# Side-chain replacements in a nanobody against a cupin barrel protein

The target is a Cupin 2 conserved barrel domain-containing protein.

Target sequence: MTMISKDRDVAFHRKGWGYEKLMANSELYCGKLLVVETGLRCSIHFHKLKDETFYIQDGCIIMRVWEDDSHGWPTGPMVFLEEFPNIEHGSEFLMEKGDRLVIPPNTPHQFIGVDAQSTIIEISTQHFEDDSYRIQKGD

Starting nanobody, numbered sequentially rather than by an antibody scheme: QVQLVESGGGLVRTGGSLRLSCAASGSKYKLFQFKWYRQAPGLQREWIATIYIGGITDYASSVEGRFTGSRENEETVYLYLNNLEPEDTAVYYCEVQESGTNPRYWGQGTQVTVSS

Modelled complex:
Amino acid sequence: MTMISKDRDVAFHRKGWGYEKLMANSELYCGKLLVVETGLRCSIHFHKLKDETFYIQDGCIIMRVWEDDSHGWPTGPMVFLEEFPNIEHGSEFLMEKGDRLVIPPNTPHQFIGVDAQSTIIEISTQHFEDDSYRIQKGD
Amino acid sequence: QVQLVESGGGLVRTGGSLRLSCAASGSKYKLFQFKWYRQAPGLQREWIATIYIGGITDYASSVEGRFTGSRENEETVYLYLNNLEPEDTAVYYCEVQESGTNPRYWGQGTQVTVSS
Repeated sequence: MTMISKDRDVAFHRKGWGYEKLMANSELYCGKLLVVETGLRCSIHFHKLKDETFYIQDGCIIMRVWEDDSHGWPTGPMVFLEEFPNIEHGSEFLMEKGDRLVIPPNTPHQFIGVDAQSTIIEISTQHFEDDSYRIQKGD
Repeated sequence: QVQLVESGGGLVRTGGSLRLSCAASGSKYKLFQFKWYRQAPGLQREWIATIYIGGITDYASSVEGRFTGSRENEETVYLYLNNLEPEDTAVYYCEVQESGTNPRYWGQGTQVTVSS
């Protein structure tokens, strides 16, 4: 059944770095709106199933990505820095309005807000709550 | 073609402080980030700090709380070295990267020597 969903009915999650809205999550795809404040950052984390693309709708962010998985990624909901020996060897990308970056499964990543407020559209395969593996806590 | 010049190294006693600088010239693109590394004799080069566009910083755990990076403008960054110990003796190198995954450029290094 096709129905309009009002903004007040969209799942909203306050975060230490800003907030996210879950715009869509079906068996085929997921869409999130992420809003991040200056200098604040999400956790360093990865997904085993989700394949996602980050698109910068407004503002500017730094995206940190760790593509070398030869060292084995820790499992579990939270790890300490000493258990992630490659945290210092990530790649960093300045992403401005209109830029996009694909993050495949098993790819640790973190975004950091540069502008006063930056808006990111996350496009992905289906989101599962137990598919997020944190390596380092964010803000 | 980007050129980097590090400066500010020298001899200092334990507990002392120094300010290193890294000045870039000749860039045609935004200088996205500066990284500081150091290399002590016989050891591998060690990452110690990153200073991003916008002044956002990250530090290696070995120097966090003692070293402070700052970006004075698009082409110049500083690294403030405080509470120096003999183990901080090394050649300090600056690396800069232009935005858009352009080539990285390295400076020649500046020697820091910490005496007891």

All structures and binding effects described here come from prediction, not from measurement.

1. Binding after I56L+T57V+D58G is predicted to be far weaker than with the starting design, which remains the template. In the binder's CDR2, D58 forms salt bridges with target R41 and R64, I56 rests against target I112 and V114, and T57 only grazes R41. The variant cannot be placed reliably on the target. Losing the carboxylate between two arginines is a plausible cause, although the three replacements are not tested separately.

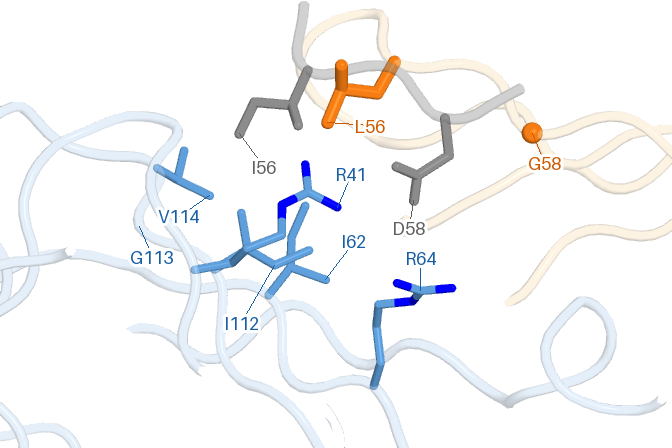
I56L+D58G near target R41, R64, I112 and V114, with old side chains in gray, new ones in orange and target residues in blue. The close-ups each come from a single predicted structure, whose polar contacts are dashed; the text counts only contacts that most of the models share.

2. The change is Q33L+I53L+P103R, and the binder's predicted hold on the target is far tighter. In CDR1, L33 trades a hydrogen bond to target E92 for packing against the same residue. In CDR2, L53 meets target V114, whereas I53 lies against target L94. Position 103 in CDR3 makes no lasting contact as either residue. Elsewhere, binder K30 gains contact with L94 and binder Y52 with target R64, while binder I56 leaves V114. A better nonpolar fit may underlie the gain, but no single replacement can be credited. This variant becomes the template.

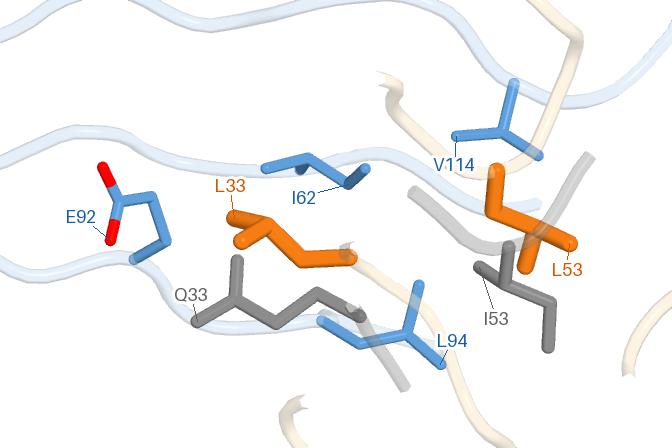
Q33L+I53L with target I62, E92, L94 and V114.

3. Y52D+D58S+R104H, within the binder's CDR2 and CDR3, is predicted to disfavor binding strongly. In the template, Y52 lies against target I62, R64 and I112 and hydrogen-bonds to R64, D58 pairs with target R41 and R64, and R104 pairs with target E92. No dependable binding mode emerges for the variant. Aspartate lacks the ring's surface, serine is neutral and histidine is mostly uncharged, so packing and charge pairing probably suffer together. The template is kept.

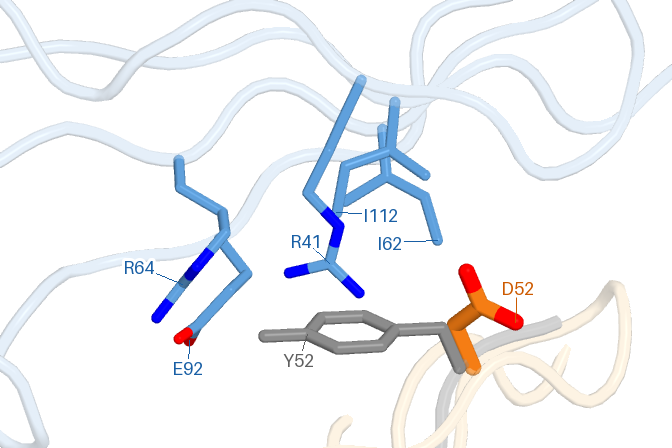
Y52D, overlaid on the template's pose, with target R41, I62, R64, E92 and I112.

4. The complex with the binder bearing F32L+L53F+G54S is expected to be far looser than with the template, which stays. Binder F32, in CDR1, normally covers target I62, E92, F93 and L94, all on strands, while binder L53 contacts target V114 and binder G54 just reaches it. Removing one ring and adding another may spoil the fit, but the variant's placement is too uncertain to show how.

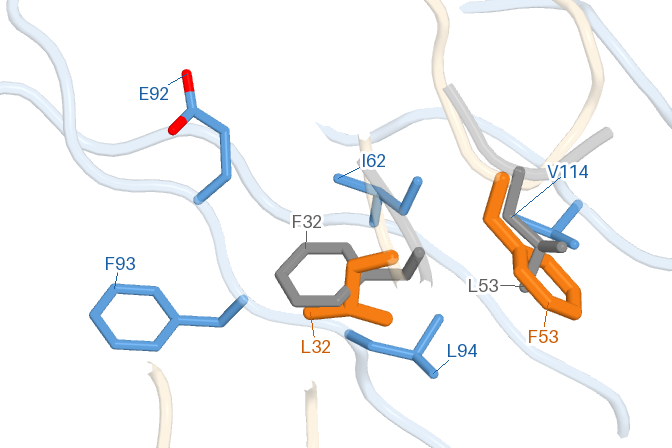
F32L+L53F, overlaid on the template's pose, with target I62, E92, F93, L94 and V114.

5. Binding after F32Y+L33M+I56L is computed to be far weaker, and the template is unchanged. In it, F32 occupies the strand patch around target I62 and L94, L33 touches target E92, and I56 lies against target G39, R41 and I112. Each replacement is conservative, adding a hydroxyl, lengthening a chain or moving a branch, yet together they leave no well-defined complex. This suggests that side-chain shape matters here as well as general chemical class.

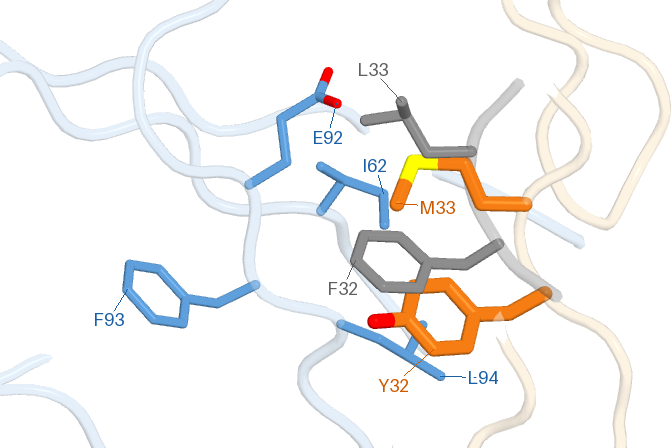
F32Y+L33M with target I62, E92, F93 and L94.

6. With L33H+I56E, the binder's modelled hold on the target is far looser. The template's L33 on target E92 and its I56 on target G39, R41 and I112 both give way to polar side chains, and the new contacts cannot be assigned with confidence. Glutamate could in principle pair with R41, but partly burying its charge beside I112 may cost more than the pairing returns. Neither replacement is retained.

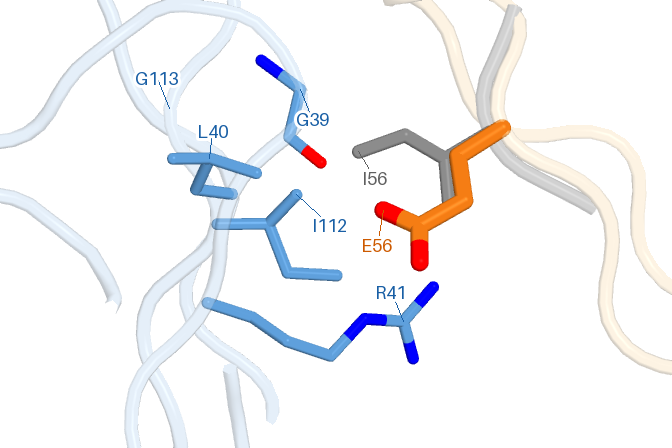
I56E, overlaid on the template's pose, with target G39, R41 and I112.

7. L33F+D58V in the binding region strongly disfavors predicted binding and is not adopted. Despite its size, binder F33 only brushes target E92, against which L33 fits. Binder V58 touches target R64 but cannot reproduce the salt bridges of D58 to R41 and R64. The nanobody also shifts: its K30 loses target L94 and E96, and its Y52 loses packing against R64. New contacts, including a backbone hydrogen bond from binder T57 to R41, apparently do not compensate.

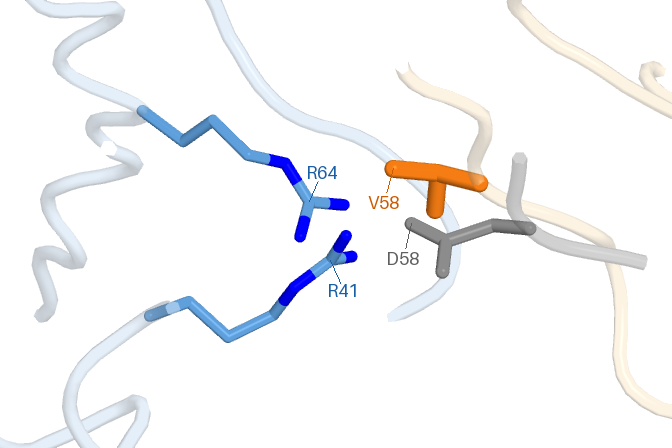
D58V with target R41 and R64.

8. The complex with the binder bearing K30R+G54A is predicted to be tighter than with the template. In CDR1, R30 keeps the contact with target L94 but loses the lysine's salt bridge to target E96. In CDR2, A54 lightly touches target G39, G113 and V114, where glycine reaches only V114. Binder Q97 also gains a hydrogen bond to the backbone of target E92. That bond, or a less flexible CDR2, may contribute, though the effects of the two replacements cannot be separated. Both are carried into the new template.

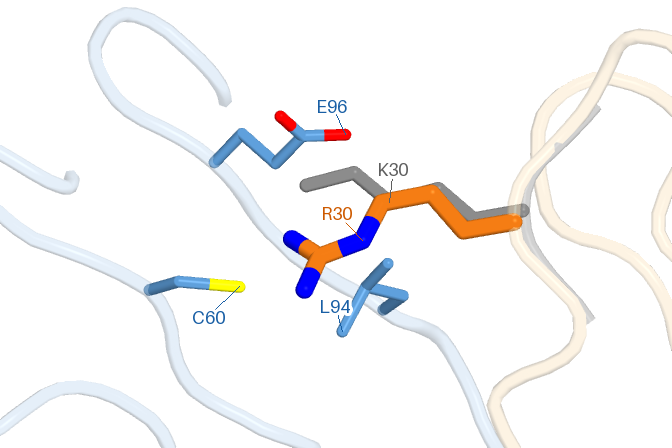
K30R with target C60, L94 and E96.

9. Binding after F32L+R104G is predicted to be far weaker, so the template stands. Binder L32 retains target I62, E92 and L94 but no longer reaches F93. Glycine at binder position 104 removes a salt bridge to E92, and the salt bridge from binder K35 and the hydrogen bond from binder Q97 disappear as well. Target E92 thus loses three polar partners at once, which may explain much of the decline.

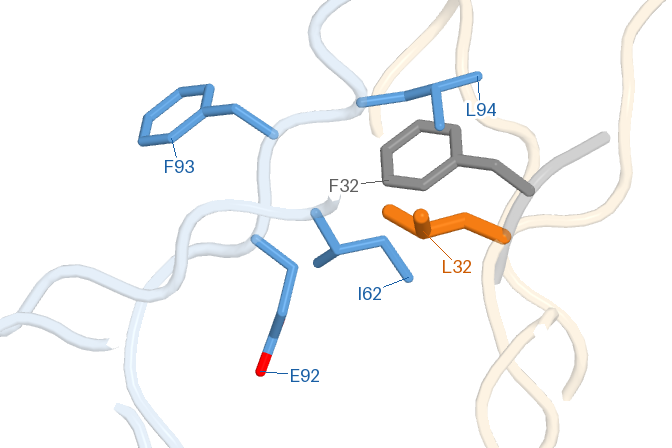
F32L with target I62, E92, F93 and L94.

10. The change is F32L+L53M, and the computed hold on the target is far looser. Here binder L32 keeps all four partners of F32, and binder M53 adds target L94 to the existing V114 contact. Meanwhile, binder R30 loses L94 and binder I56 loses target R41. These modest differences do not readily explain so large an effect. The template is retained.

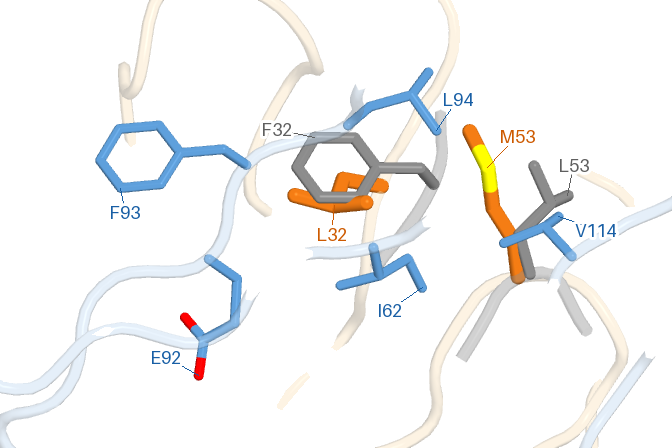
F32L+L53M with target I62, E92, F93, L94 and V114.

11. Y52L+D58F within CDR2 is expected to disfavor binding strongly and is not carried forward. Binder L52 keeps only target I62, giving up the tyrosine's contacts with target I112 and R64, including the hydrogen bond. Binder F58 lies against target R41 and R64, where D58 forms salt bridges. An aromatic ring can interact favorably with arginine, but in this combination it seems a poor substitute for a negative charge.

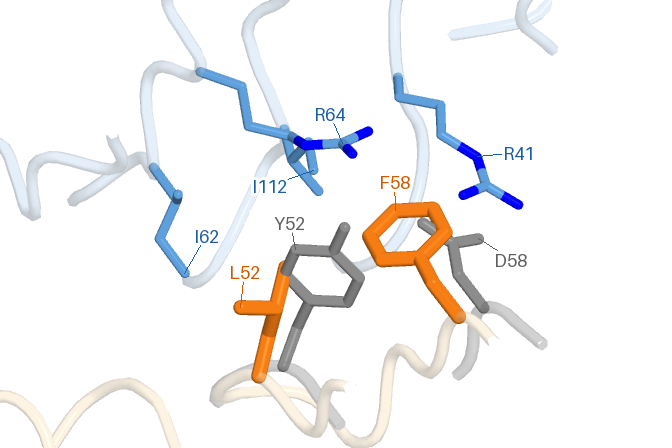
Y52L+D58F with target R41, I62, R64 and I112.

12. The complex with the binder bearing L53A+N102F is modelled as looser than with the template, which is kept. Binder A53 only skims target I62 and V114, whereas L53 sits against V114. In CDR3, N102 contacts target F93, but F102 finds no stable partner, so an added ring does not guarantee aromatic stacking. Binder I56 also loses target I112. Thinner packing at these sites is the likely explanation.

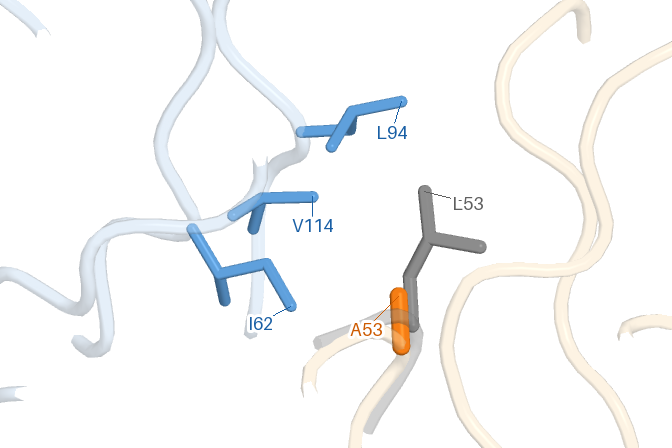
L53A with target I62, L94 and V114.

13. Binding after Y52A+I56W is computed to be far weaker, leaving the template in place. Alanine removes the binder ring that spans target I62, R64 and I112, along with its hydrogen-bonding hydroxyl. Tryptophan adds bulk where I56 fits against target G39, R41 and I112. The variant has no trustworthy bound arrangement, so a cavity at one position and crowding at the other remain conjecture.

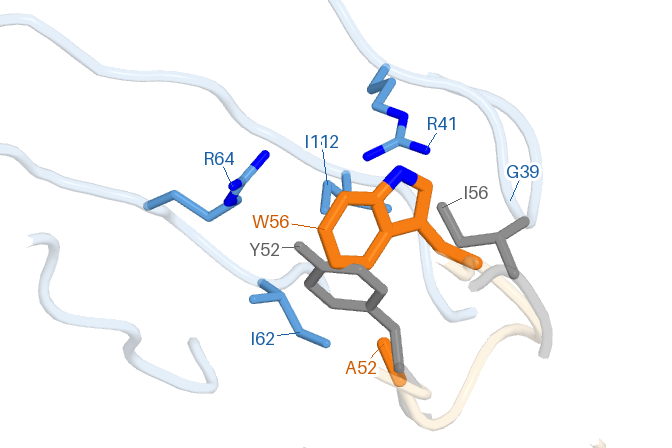
Y52A+I56W, overlaid on the template's pose, with target G39, R41, I62, R64 and I112.

14. With K35Y+S99G, the binder's predicted hold is far looser. In CDR1, Y35 hydrogen-bonds to target E92 and touches target H89, but the salt bridge from K35 to E92 is gone. In CDR3, G99 keeps only a trace of the serine's contact with target L94. Binder R30 gains a salt bridge to target D115, which appears insufficient to offset the lost charge pair and a possibly more flexible loop. The template is unchanged.

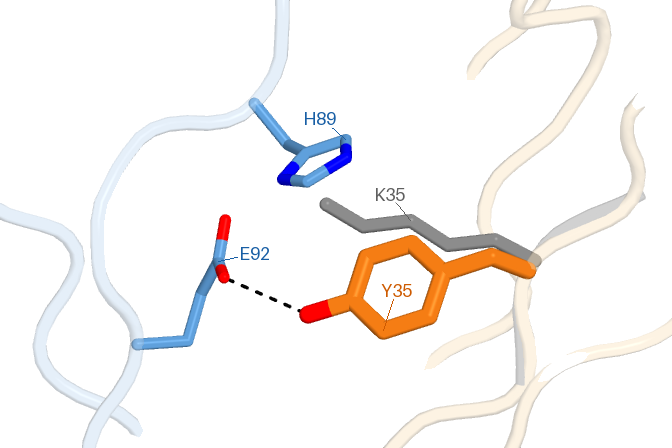
K35Y with target H89 and E92.

15. F32K+L33F+Y52W, across CDR1 and CDR2, is predicted to disfavor binding strongly and is not adopted. Lysine brings a charge to the position where F32 covers the largely nonpolar patch of target I62, F93 and L94. Larger side chains succeed both binder L33, beside target E92, and binder Y52, whose hydrogen bond goes to target R64. Charge burial and crowding are reasonable suspects, but no credible complex is obtained to distinguish them.

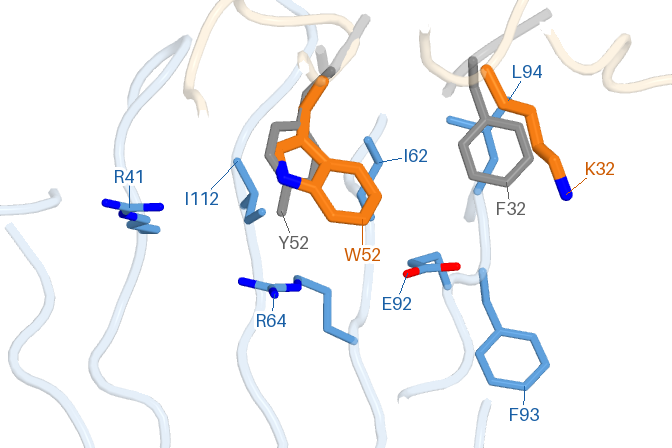
F32K+Y52W with target I62, R64, E92, F93, L94 and I112.

The best design overall is variant 8, which carries K30R+Q33L+I53L+G54A+P103R and is predicted to bind far more strongly than the starting nanobody, with a confidently modelled interface.

Final sequence: QVQLVESGGGLVRTGGSLRLSCAASGSKYRLFLFKWYRQAPGLQREWIATIYLAGITDYASSVEGRFTGSRENEETVYLYLNNLEPEDTAVYYCEVQESGTNRRYWGQGTQVTVSS

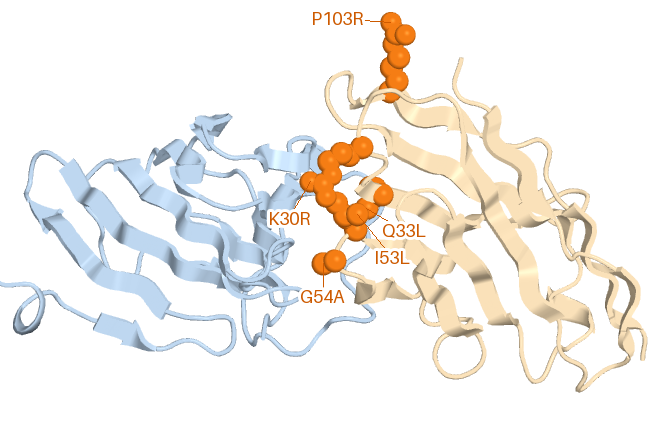
The final complex, with the target in pale blue, the binder in pale orange and side chains that differ from the start as orange spheres.

The predictions favor a binder that covers the target's nonpolar strand surface and answers the charges beside it. Two binder rings provide the cover: F32 on target I62, E92, F93 and L94, and Y52 on target I62, R64 and I112, with a hydrogen bond to R64. Medium-sized aliphatic side chains suit the surrounding positions, with L33 on target E92, L53 on target V114, and I56 on target G39, R41 and I112.

Target R41 and R64 are best met by the acidic binder D58, and target E92 by the basic binder K35 and R104, with binder Q97 bonding to its backbone. Binder R30 and S99 add contacts with target L94, and binder N102 with target F93. Alanine is accommodated at binder position 54, and the salt bridge to target E96 appears dispensable.

Because every variant combines replacements, these preferences for individual positions are inferences. Taken together, the predictions argue against neutralizing binder positions 35, 58 or 104, altering the rings at 32 and 52, or placing bulky or charged side chains at 33 and 56.